# Reading a Nanobody Interface on a GNAT Acetyltransferase, One Replacement at a Time

The target is a GNAT family N-acetyltransferase from Bacteroidales; the sequence shown may be only one domain of it. Enzymes of this family move an acetyl group from acetyl-coenzyme A to an acceptor molecule. The binder is a nanobody, a single antibody domain that usually meets its target through three loops, CDR1, CDR2 and CDR3, held on a framework. Both chains are numbered sequentially from their first residue, not by an antibody scheme.

Target sequence: MTERSKIIRFSACDIERLLFRMSSQFTPPLSQQVDIQGYASKLSEHAEFLIMDAEQVDSLVAFYTNHKEHKAYIPLVWVDGAKRRRGIGVRMLTELHRHIKSEGIETVGLEVHKNNSSAYSLYSRLGYRVVEDRNNKWLMCFDL

Starting binder sequence: EVQLVESGGGLVQAGGSLRLSCVASGITIDDLVMAWYRQPPGNERDWVATIYEDFTQYADSVKGRFTVSRDNAKNTLYLQMNSLEPEDTATYYCWDADNDIWGQGTLVTVSS

Predicted structure:
């Protein structure tokens, strides 16, 4: 029953394909929030991805680490609605926390839209706290 | 039917210790993400600790005083609470994060 997550990097092309597939599952859609091609290029440069199934990517967490400052940042969390299992977001984030803590990271941050109450609830339940009001988003952080 | 039942709460003096148990039935907890929460009187439910396999995380307010553990043979999650302070007074809940299932809670009251 235990599936092992993997930490990988994706090409800009692969990321763009994933972003288009997930876009309509965000509120608002990702294509209305970001330039998808530009965002994929940005993520491909330095982001790592935690995935639960390398054969069929249907959930992921993208993250950056800054080892000098002992900080991580999560720009993107996605679970495909067609394959959504209730606890998969919690599982992925917990596995990410174990991974980055083992690398000496001390804090992790993310932004969540104020209108996205389900994502806010997920992060709050995992111990993230709001540290900054950023217009239409909250900046939330978790101490590892 | 899946159930989580907390026990071990009660009245304890400041500086004392208490061990909470959460017995699971209808599900095996050994590979689940499990957590403890607490709800102080008149306040929202706050995260306390998480355990996943051998990995544990704690809220800053309880680090060094509380220890989460589990006994897979007894299908039971534990919270060992040491050096208790009045601010630890709350109803404590266990949570199966993978299935989003909560226990009924057990009240801990820490008197000065």
């Amino acid at each position: 029953m235990t599936e092992r997550s993997k930490i990988i990097r994706f090409s800009a092309c692969d990321i763009e394909r994933l972003l288009f597939r997930m876009s309509s599952q965000f509120t608002p859609p990702l294509s209305q929030q970001v330039d998808i091609q530009g965002y994929a290029s940005k993520l491909s440069e330095h982001a790592e991805f935690l995935i639960m199934d390398a054969e069929q990517v249907d959930s992921l967490v993208a993250f950056y680490t800054n080892h000098k400052e002992h900080k991580a940042y999560i720009p993107l969390v996605w679970v495909d609605g067609a394959k959504r299992r209730r606890g998969i977001g919690v599982r992925m984030l917990t596995e990410l926390h174990r991974h980055i803590k083992s690398e000496g990271i001390e804090t992790v941050g993310l932004e969540v839209h104020k209108n996205n109450s389900s994502a806010y609830s997920l992060y709050s339940r995992l111990g993230y706290r709001v540290v900054e009001d950023r217009n239409n988003k909250w900046l939330m952080c978790f101490d590892l | 039917e899946v159930q989580l039942v907390e026990s071990g709460g009660g009245l304890v003096q400041a500086g004392g210790s208490l061990r909470l148990s959460c017995v699971a039935s209808g599900i095996t907890i050994d590979d689940l993400v499990m957590a403890w929460y607490r709800q102080p009187p008149g306040n929202e439910r706050d995260w306390v600790a998480t355990i996943y396999e051998d990995f544990t995380q704690y809220a800053d307010s309880v680090k060094g005083r509380f220890t989460v553990s589990r006994d897979n043979a007894k299908n039971t999650l534990y919270l060992q609470m040491n050096s208790l302070e009045p601010e630890d007074t709350a109803t404590y809940y266990c949570w199966d994060a993978d299935n989003d299932i909560w226990g009924q809670g057990t009240l801990v009251t820490v008197s000065s």

No laboratory binding data enter this document: the structures and the outcomes alike are computed, and whether any of these designs really binds is unknown.

The site on the target centres on a helix carrying Val90, Arg91, Thr94, Glu95, His97, Arg98 and Lys101. Around it lie Arg86 and Gly87 in a loop, Arg125 and Leu126 in another helical stretch, and Phe142 and Asp143 in a strand that runs out to Leu144. The surface is rich in positive charge, with nonpolar patches between the arginines. Each candidate below is compared with the baseline, meaning the best design so far.

## Leu32→Ile / Tyr52→Phe / Asp98→Ser / Asp100→Tyr

If Leu32→Ile / Tyr52→Phe / Asp98→Ser / Asp100→Tyr were made in the starting design, would you call the result a stronger or weaker binder?

Prediction: Weaker, by a wide margin; the baseline stays. In the baseline, CDR2 Tyr52 hydrogen-bonds to target Arg91 and Glu95, while CDR3 Asp98 and Asp100 form salt bridges with target arginines. Leu32, in CDR1, has no steady contact. The model finds no dependable placement for the candidate, so its new contacts cannot be read. Losing two acids beside arginines may contribute, but the four replacements cannot be separated.

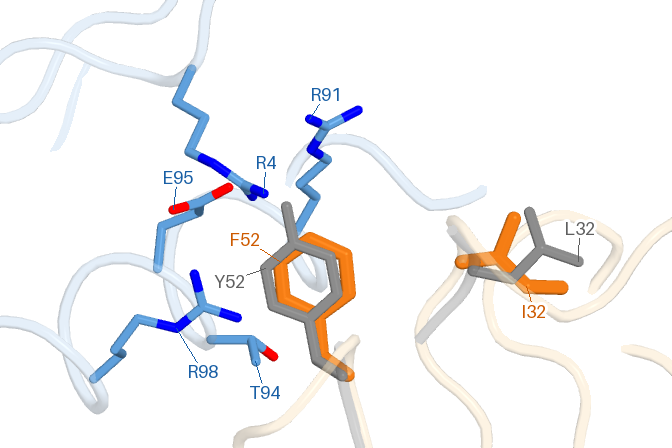
Close-up of Tyr52→Phe and Leu32→Ile with target Arg91, Thr94, Glu95 and Arg98; old side chains are gray, new ones orange and target residues blue. Dashes in these pictures mark polar contacts in a single prediction; the text follows the consensus of the predictions, so the two can differ.

## Gln57→Arg

If you can, please tell me: with the Gln57→Arg variant, does the binder become less sticky toward the target?

Prediction: Yes, less sticky, and the baseline is kept. CDR2 Gln57 packs against target Phe142 and Leu144. Arg57 keeps that packing and adds a hydrogen bond to the backbone of Asp143, yet elsewhere binder Asp100 loses its salt bridge with Arg125. One more positive charge on a surface already rich in them may be part of the cost.

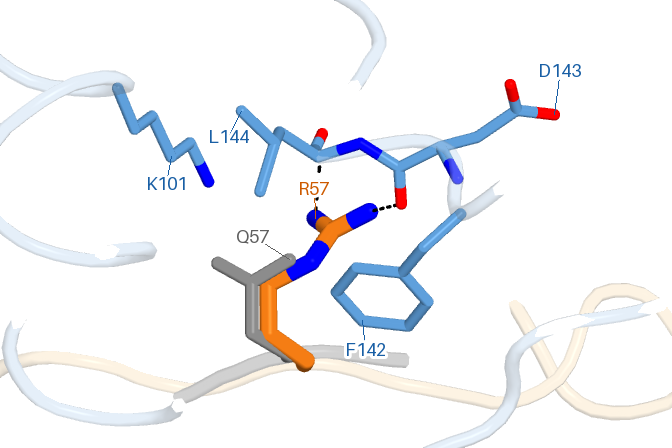
Close-up of Gln57→Arg with target Lys101, Phe142, Asp143 and Leu144.

## Phe55→Ala

How should the Phe55→Ala variant be ranked against the baseline in binding the target?

Prediction: Far below it, so Phe55 remains. This CDR2 ring lies against Thr94, His97, Arg98 and Lys101 on the target helix. With alanine, the modelled complex no longer settles into a reliable arrangement. The likely reason is size: a single methyl group cannot cover the surface that the ring covers.

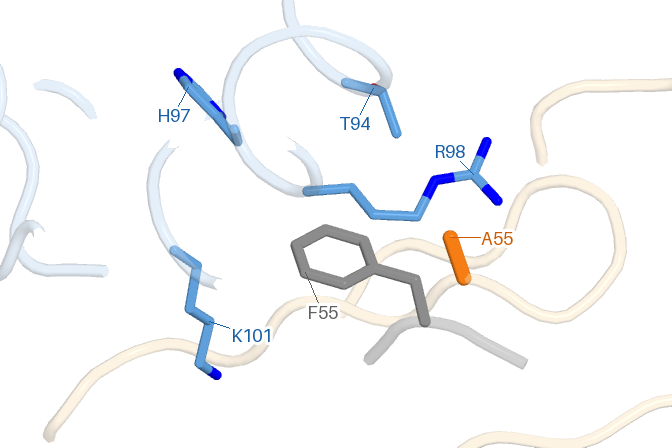
Close-up of Phe55→Ala with target Thr94, His97, Arg98 and Lys101.

## Asp98→His

Could Asp98→His weaken the interaction with the target?

Prediction: Yes, it likely weakens it, and the replacement is dropped. CDR3 Asp98 forms a salt bridge with target Arg91. His98 still reaches Arg91, but through a hydrogen bond, and binder Tyr52 loses both its hydrogen bond to Arg91 and its packing there. Giving up a negative charge beside an arginine, with too little gained in return, is a plausible cause.

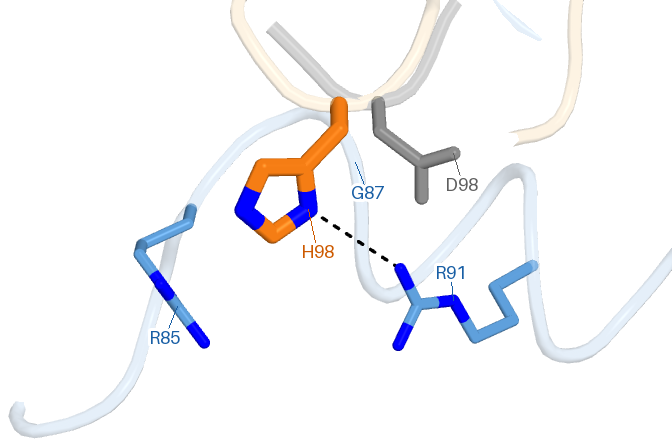
Close-up of Asp98→His with target Arg85, Gly87 and Arg91.

## Glu53→Gln / Gln57→Tyr / Trp95→Ile / Asp100→Tyr

If Glu53→Gln / Gln57→Tyr / Trp95→Ile / Asp100→Tyr were made, would you call the result a stronger or weaker binder?

Prediction: Weaker, and far so; the baseline is unchanged. Before the change, CDR2 Glu53 pairs with target Arg98, Gln57 packs on Phe142 and Leu144, and in CDR3 Trp95 packs on Val90 and Arg125 while Asp100 bridges Arg86 and Arg125. No trustworthy pose emerges afterwards. Two acids facing arginines are lost, which may matter, but nothing here isolates any one replacement.

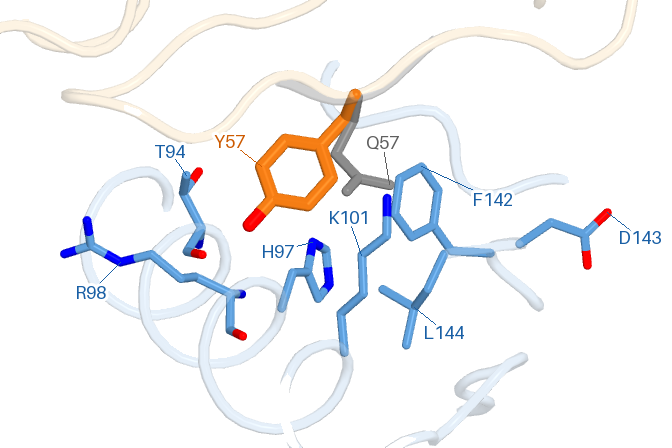
Close-up of Gln57→Tyr, laid onto the earlier design's pose, with target His97, Lys101, Phe142, Asp143 and Leu144.

## Asp98→Asn

If you can, please tell me: with the Asp98→Asn variant, does the binder become less sticky toward the target?

Prediction: Yes, less sticky; Asp98 stays in the baseline. Asparagine is close to aspartate in size but carries no charge. The salt bridge with target Arg91 disappears, Asn98 makes only slight contact with Arg86 and Gly87, and binder Tyr52 no longer packs on Arg91. As with histidine, the lost charge appears to be poorly repaid.

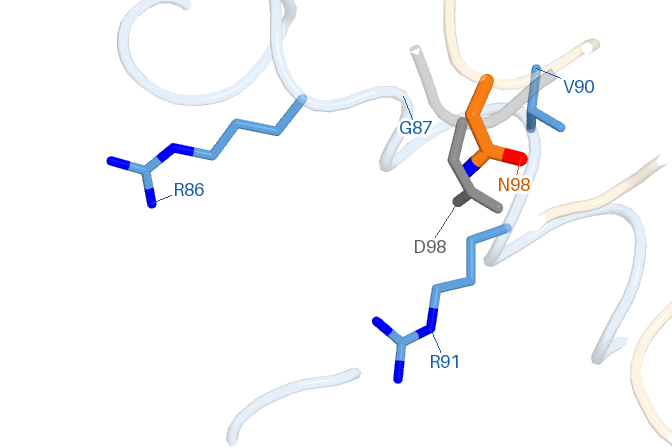
Close-up of Asp98→Asn with target Arg86, Gly87, Val90 and Arg91.

## Phe55→Ser

How should the Phe55→Ser variant be ranked against the baseline in binding the target?

Prediction: Far below the baseline, which keeps Phe55. The ring's contacts with target Thr94, His97, Arg98 and Lys101 cannot be traced to any successor, because the candidate's placement is uncertain. Serine is small and polar, so it probably cannot replace the broad nonpolar face of phenylalanine.

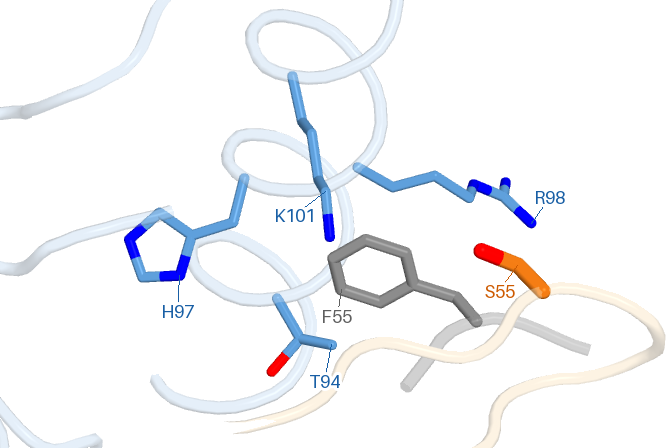
Close-up of Phe55→Ser with target Thr94, His97, Arg98 and Lys101.

## Val33→Tyr / Tyr52→Asp / Asp98→His / Asp100→Tyr

Could Val33→Tyr / Tyr52→Asp / Asp98→His / Asp100→Tyr weaken the interaction with the target?

Prediction: Yes, it likely weakens it greatly, and none of the four is carried forward. In the baseline, CDR1 Val33 packs on target Thr94, Tyr52 spans Arg91, Thr94, Glu95 and Arg98, and the two CDR3 acids pair with arginines. The model cannot place the candidate with confidence. The group disturbs several contacts at once, so the blame cannot be divided.

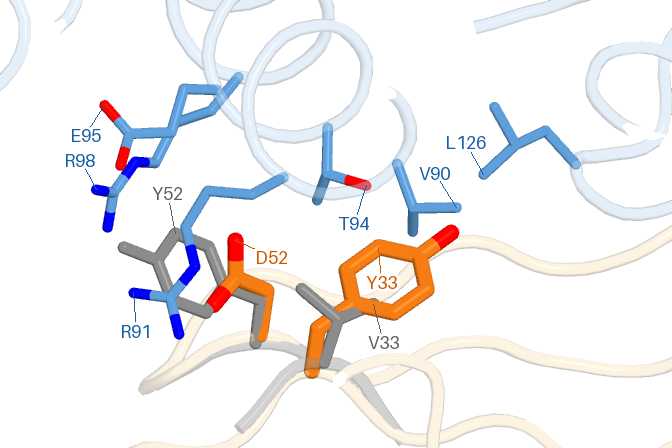
Close-up of Tyr52→Asp and Val33→Tyr, laid onto the earlier design's pose, with target Val90, Arg91, Thr94, Glu95 and Arg98.

## Val33→His

If Val33→His were made, would you call the result a stronger or weaker binder?

Prediction: Weaker, by a large step; Val33 is retained. The valine is a compact nonpolar side chain resting on target Thr94. With histidine in its place, the computed complex has no dependable pose. A larger, more polar ring may be hard to accommodate where valine fits.

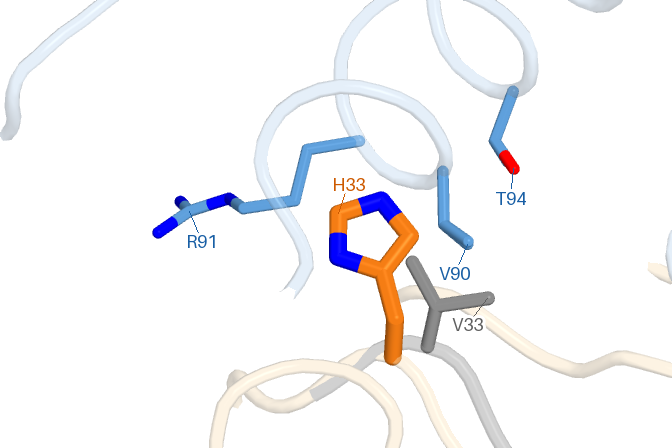
Close-up of Val33→His with target Val90, Arg91 and Thr94.

## Asp100→Ile

If you can, please tell me: with the Asp100→Ile variant, does the binder become less sticky toward the target?

Prediction: Yes, less sticky, so Asp100 remains in the baseline. This CDR3 acid packs on target Arg86 and forms salt bridges with both Arg86 and Arg125. Ile100 still packs on Arg86 and also touches Gly87, but both salt bridges are gone. An uncharged side chain cannot pair with the arginines, which probably explains the drop.

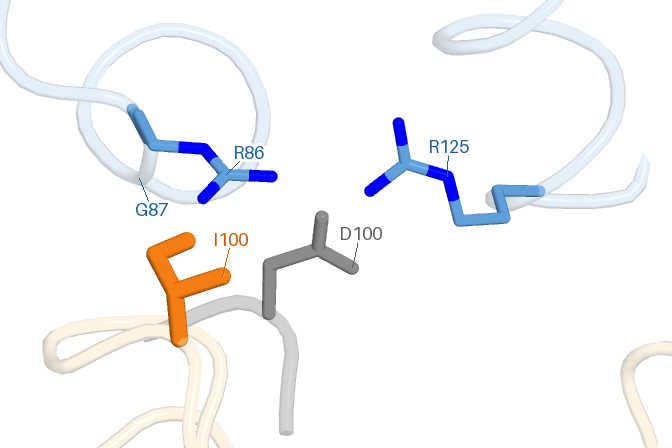
Close-up of Asp100→Ile with target Arg86, Gly87 and Arg125.

## Leu32→Ile

How should the Leu32→Ile variant be ranked against the baseline in binding the target?

Prediction: Above the baseline, so Ile32 is carried forward. Leucine and isoleucine are equally nonpolar and differ only in shape. Leu32, in CDR1, has no steady target contact, and Ile32 merely grazes Arg91, while binder Tyr52 loses its hydrogen bond to that same arginine. These contacts do not explain the gain.

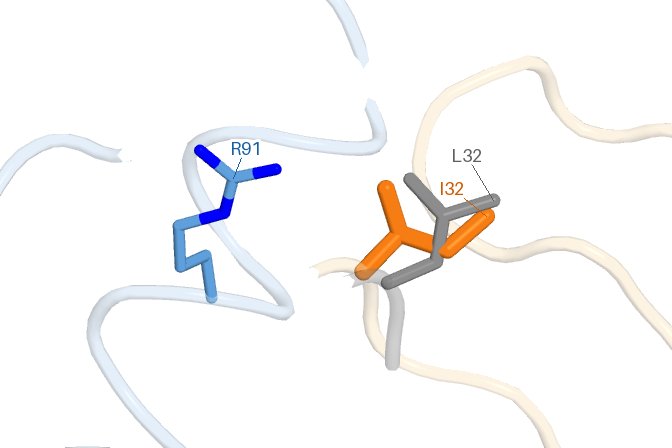
Close-up of Leu32→Ile with target Arg91.

## Asp98→Tyr

Could Asp98→Tyr, made in the Ile32 baseline, weaken the interaction with the target?

Prediction: Unlikely; it should strengthen it, and Tyr98 joins the baseline. Asp98 pairs with target Arg91 and makes a backbone hydrogen bond to Arg85. Tyr98 gives these up and packs on Arg86. Binder Tyr52 regains its hydrogen bond to Arg91 and Gln57 packs on His97, though Asp100 loses its contacts with Arg86. Perhaps the broad aromatic ring on Arg86 repays the lost charge in a way that histidine and asparagine did not.

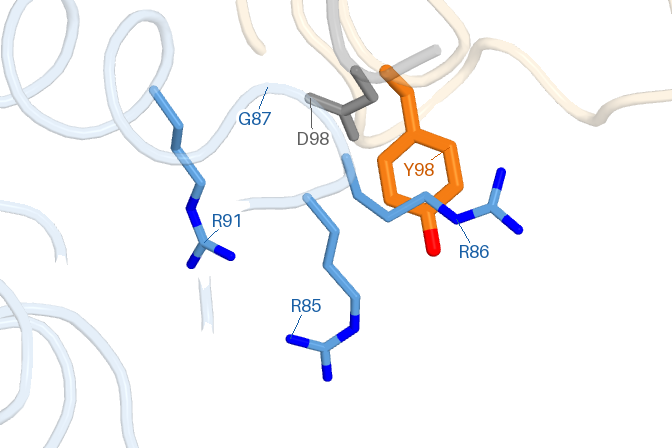
Close-up of Asp98→Tyr with target Arg85, Arg86, Gly87 and Arg91.

## Phe55→Tyr / Ala97→Leu / Tyr98→Ala / Asn99→Glu

If Phe55→Tyr / Ala97→Leu / Tyr98→Ala / Asn99→Glu were made, would you call the result a stronger or weaker binder?

Prediction: Weaker, by a wide margin; the baseline keeps all four of its residues. Tyr55 holds the contacts of Phe55 with target Thr94, His97 and Arg98, and Leu97 still packs on Val90. In contrast, Ala98 loses the packing on Arg86, Glu99 loses the hydrogen bond that Asn99 made to Arg86, and Trp95 no longer packs on Val90. The loss of the Tyr98 ring may weigh here, but the group hides each replacement's share.

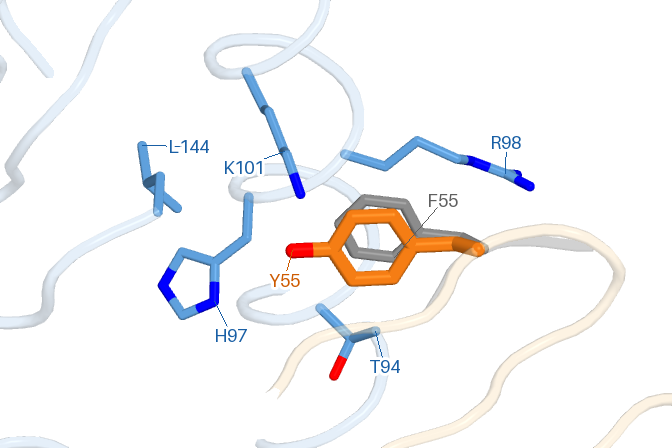
Close-up of Phe55→Tyr with target Thr94, His97, Arg98, Lys101 and Leu144.

## Gln57→Leu

If you can, please tell me: with the Gln57→Leu variant, does the binder become less sticky toward the target?

Prediction: No, about equally sticky; with no gain, the baseline keeps Gln57. The glutamine hydrogen-bonds to target His97 and packs on His97 and Phe142. Leu57 gives up the His97 contacts and packs on Phe142 and Leu144 instead. Nonpolar packing seems to offset the lost polar contact.

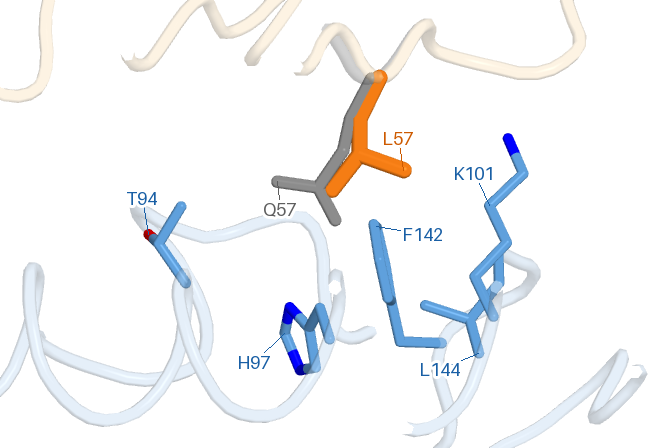
Close-up of Gln57→Leu with target Thr94, His97, Lys101, Phe142 and Leu144.

## Tyr52→Trp

How should the Tyr52→Trp variant be ranked against the baseline in binding the target?

Prediction: Far below the baseline, and Tyr52 stays. The tyrosine hydrogen-bonds to target Arg91 and Glu95 and packs along Arg91, Thr94, Glu95 and Arg98. With tryptophan, no reliable pose is found. Both side chains are aromatic, so aromaticity alone is evidently not enough; the extra bulk may be a problem.

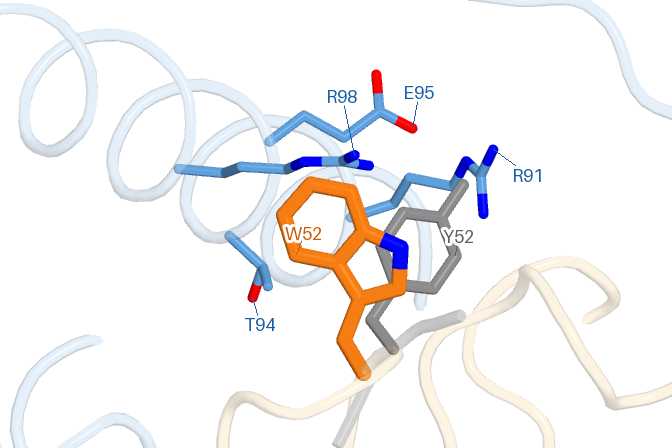
Close-up of Tyr52→Trp with target Arg91, Thr94, Glu95 and Arg98.

## Asp30→Lys / Gln57→Leu / Ala97→Ser / Asn99→Asp

Could Asp30→Lys / Gln57→Leu / Ala97→Ser / Asn99→Asp weaken the interaction with the target?

Prediction: Unlikely; it should strengthen it, and all four are carried forward. CDR1 residue 30 has no steady contact before or after. Leu57 trades the His97 contacts for packing on target Phe142 and Leu144, Ser97 still packs on Val90, and Asp99 loses the hydrogen bond to Arg86. Framework Lys63 gains a hydrogen bond to the backbone of Leu144. The contacts do not show which replacement brings the gain, and Gln57→Leu alone was roughly neutral.

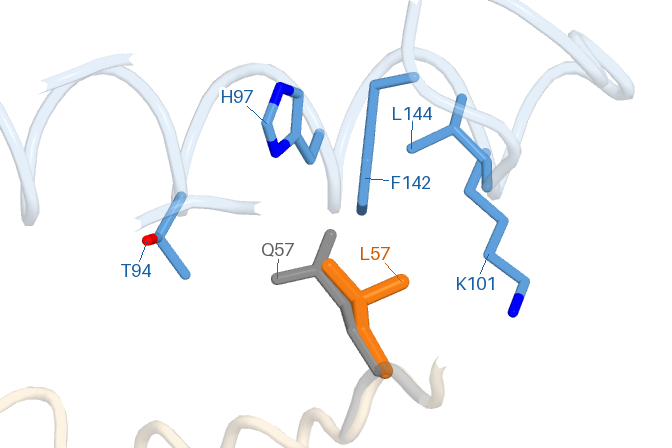
Close-up of Gln57→Leu with target Thr94, His97, Lys101, Phe142 and Leu144.

## Phe55→Asn

If Phe55→Asn were made, would you call the result a stronger or weaker binder?

Prediction: Weaker, and far so; the baseline keeps Phe55. The ring again covers target Thr94, His97, Arg98 and Lys101, and with asparagine the model gives no dependable arrangement. Asparagine is larger than alanine or serine but still polar and not aromatic, so it likely cannot supply the same packing.

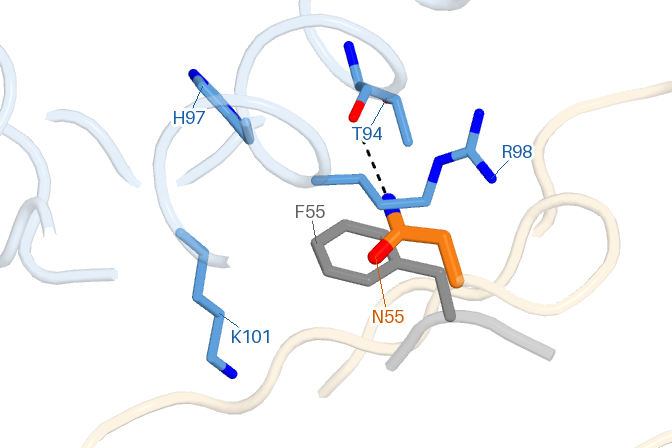
Close-up of Phe55→Asn with target Thr94, His97, Arg98 and Lys101.

## Asp31→Gly

If you can, please tell me: with the Asp31→Gly variant, does the binder become less sticky toward the target?

Prediction: No, it stays about equally sticky, and the baseline keeps Asp31. In this baseline the CDR1 aspartate makes only a faint contact with target Thr2, and Gly31 makes none that lasts. With so little contact to lose, a small effect is unsurprising.

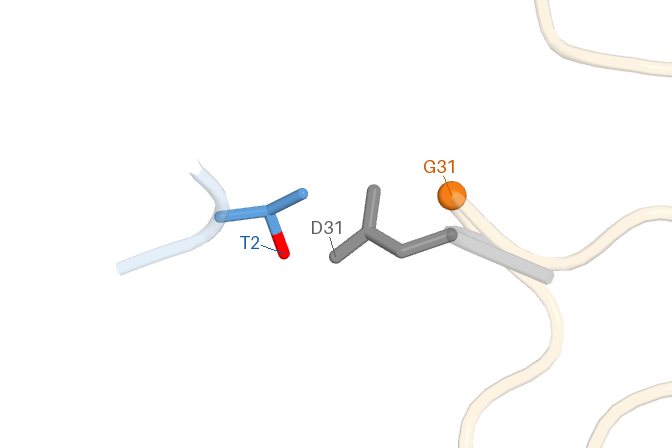
Close-up of Asp31→Gly with target Thr2.

## The Overall Best Design

The best design is the baseline that carries Asp30→Lys, Leu32→Ile, Gln57→Leu, Ala97→Ser, Asp98→Tyr and Asn99→Asp. It is predicted to bind far better than the starting design, and its modelled interface is a confident one.

Final binder sequence: EVQLVESGGGLVQAGGSLRLSCVASGITIKDIVMAWYRQPPGNERDWVATIYEDFTLYADSVKGRFTVSRDNAKNTLYLQMNSLEPEDTATYYCWDSYDDIWGQGTLVTVSS

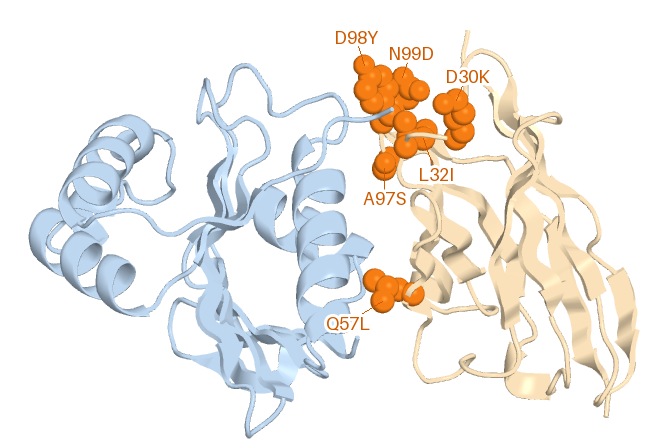
The whole final complex, with the target pale blue, the binder pale orange and the side chains that differ from the start shown as orange spheres.

## What This Target Wants from a Binder

The predictions favor a large aromatic ring at position 55, lying on the target helix around Thr94, His97 and Arg98. Alanine, serine and asparagine each fail badly there on their own. Tyrosine keeps most of the contacts but was tried only within a losing group, so its own effect is open.

Position 52 favors tyrosine itself, which both packs and hydrogen-bonds; tryptophan alone is far weaker, while phenylalanine and aspartate appear only in losing groups. Position 33 favors compact, nonpolar valine near Val90 and Thr94. Histidine alone is far weaker there, and tyrosine is untested by itself.

In CDR3, position 100 favors an acid facing Arg125, since isoleucine costs binding. At position 98, tyrosine packed on Arg86 is predicted to beat aspartate, which in turn beats histidine and asparagine. A lost charge can be repaid, it seems, but not by just any side chain.

Position 57 is more forgiving. Leucine roughly matches glutamine against Phe142 and Leu144, whereas arginine is weaker. Isoleucine at 32 helps for reasons the contacts do not reveal, and glycine at 31 changes little. The changes at 30, 97 and 99 were adopted only as part of a group, so their separate values are unknown.

Trp95, Glu53, Tyr37, Trp47 and Lys63 also touch the target in the final model, but none was tested alone. The predictions favor leaving the key contacts at 33, 52, 55 and 100 in place, and avoiding small or polar substitutes for the ring at 55, extra positive charge at 57, and the loss of the acid at 100.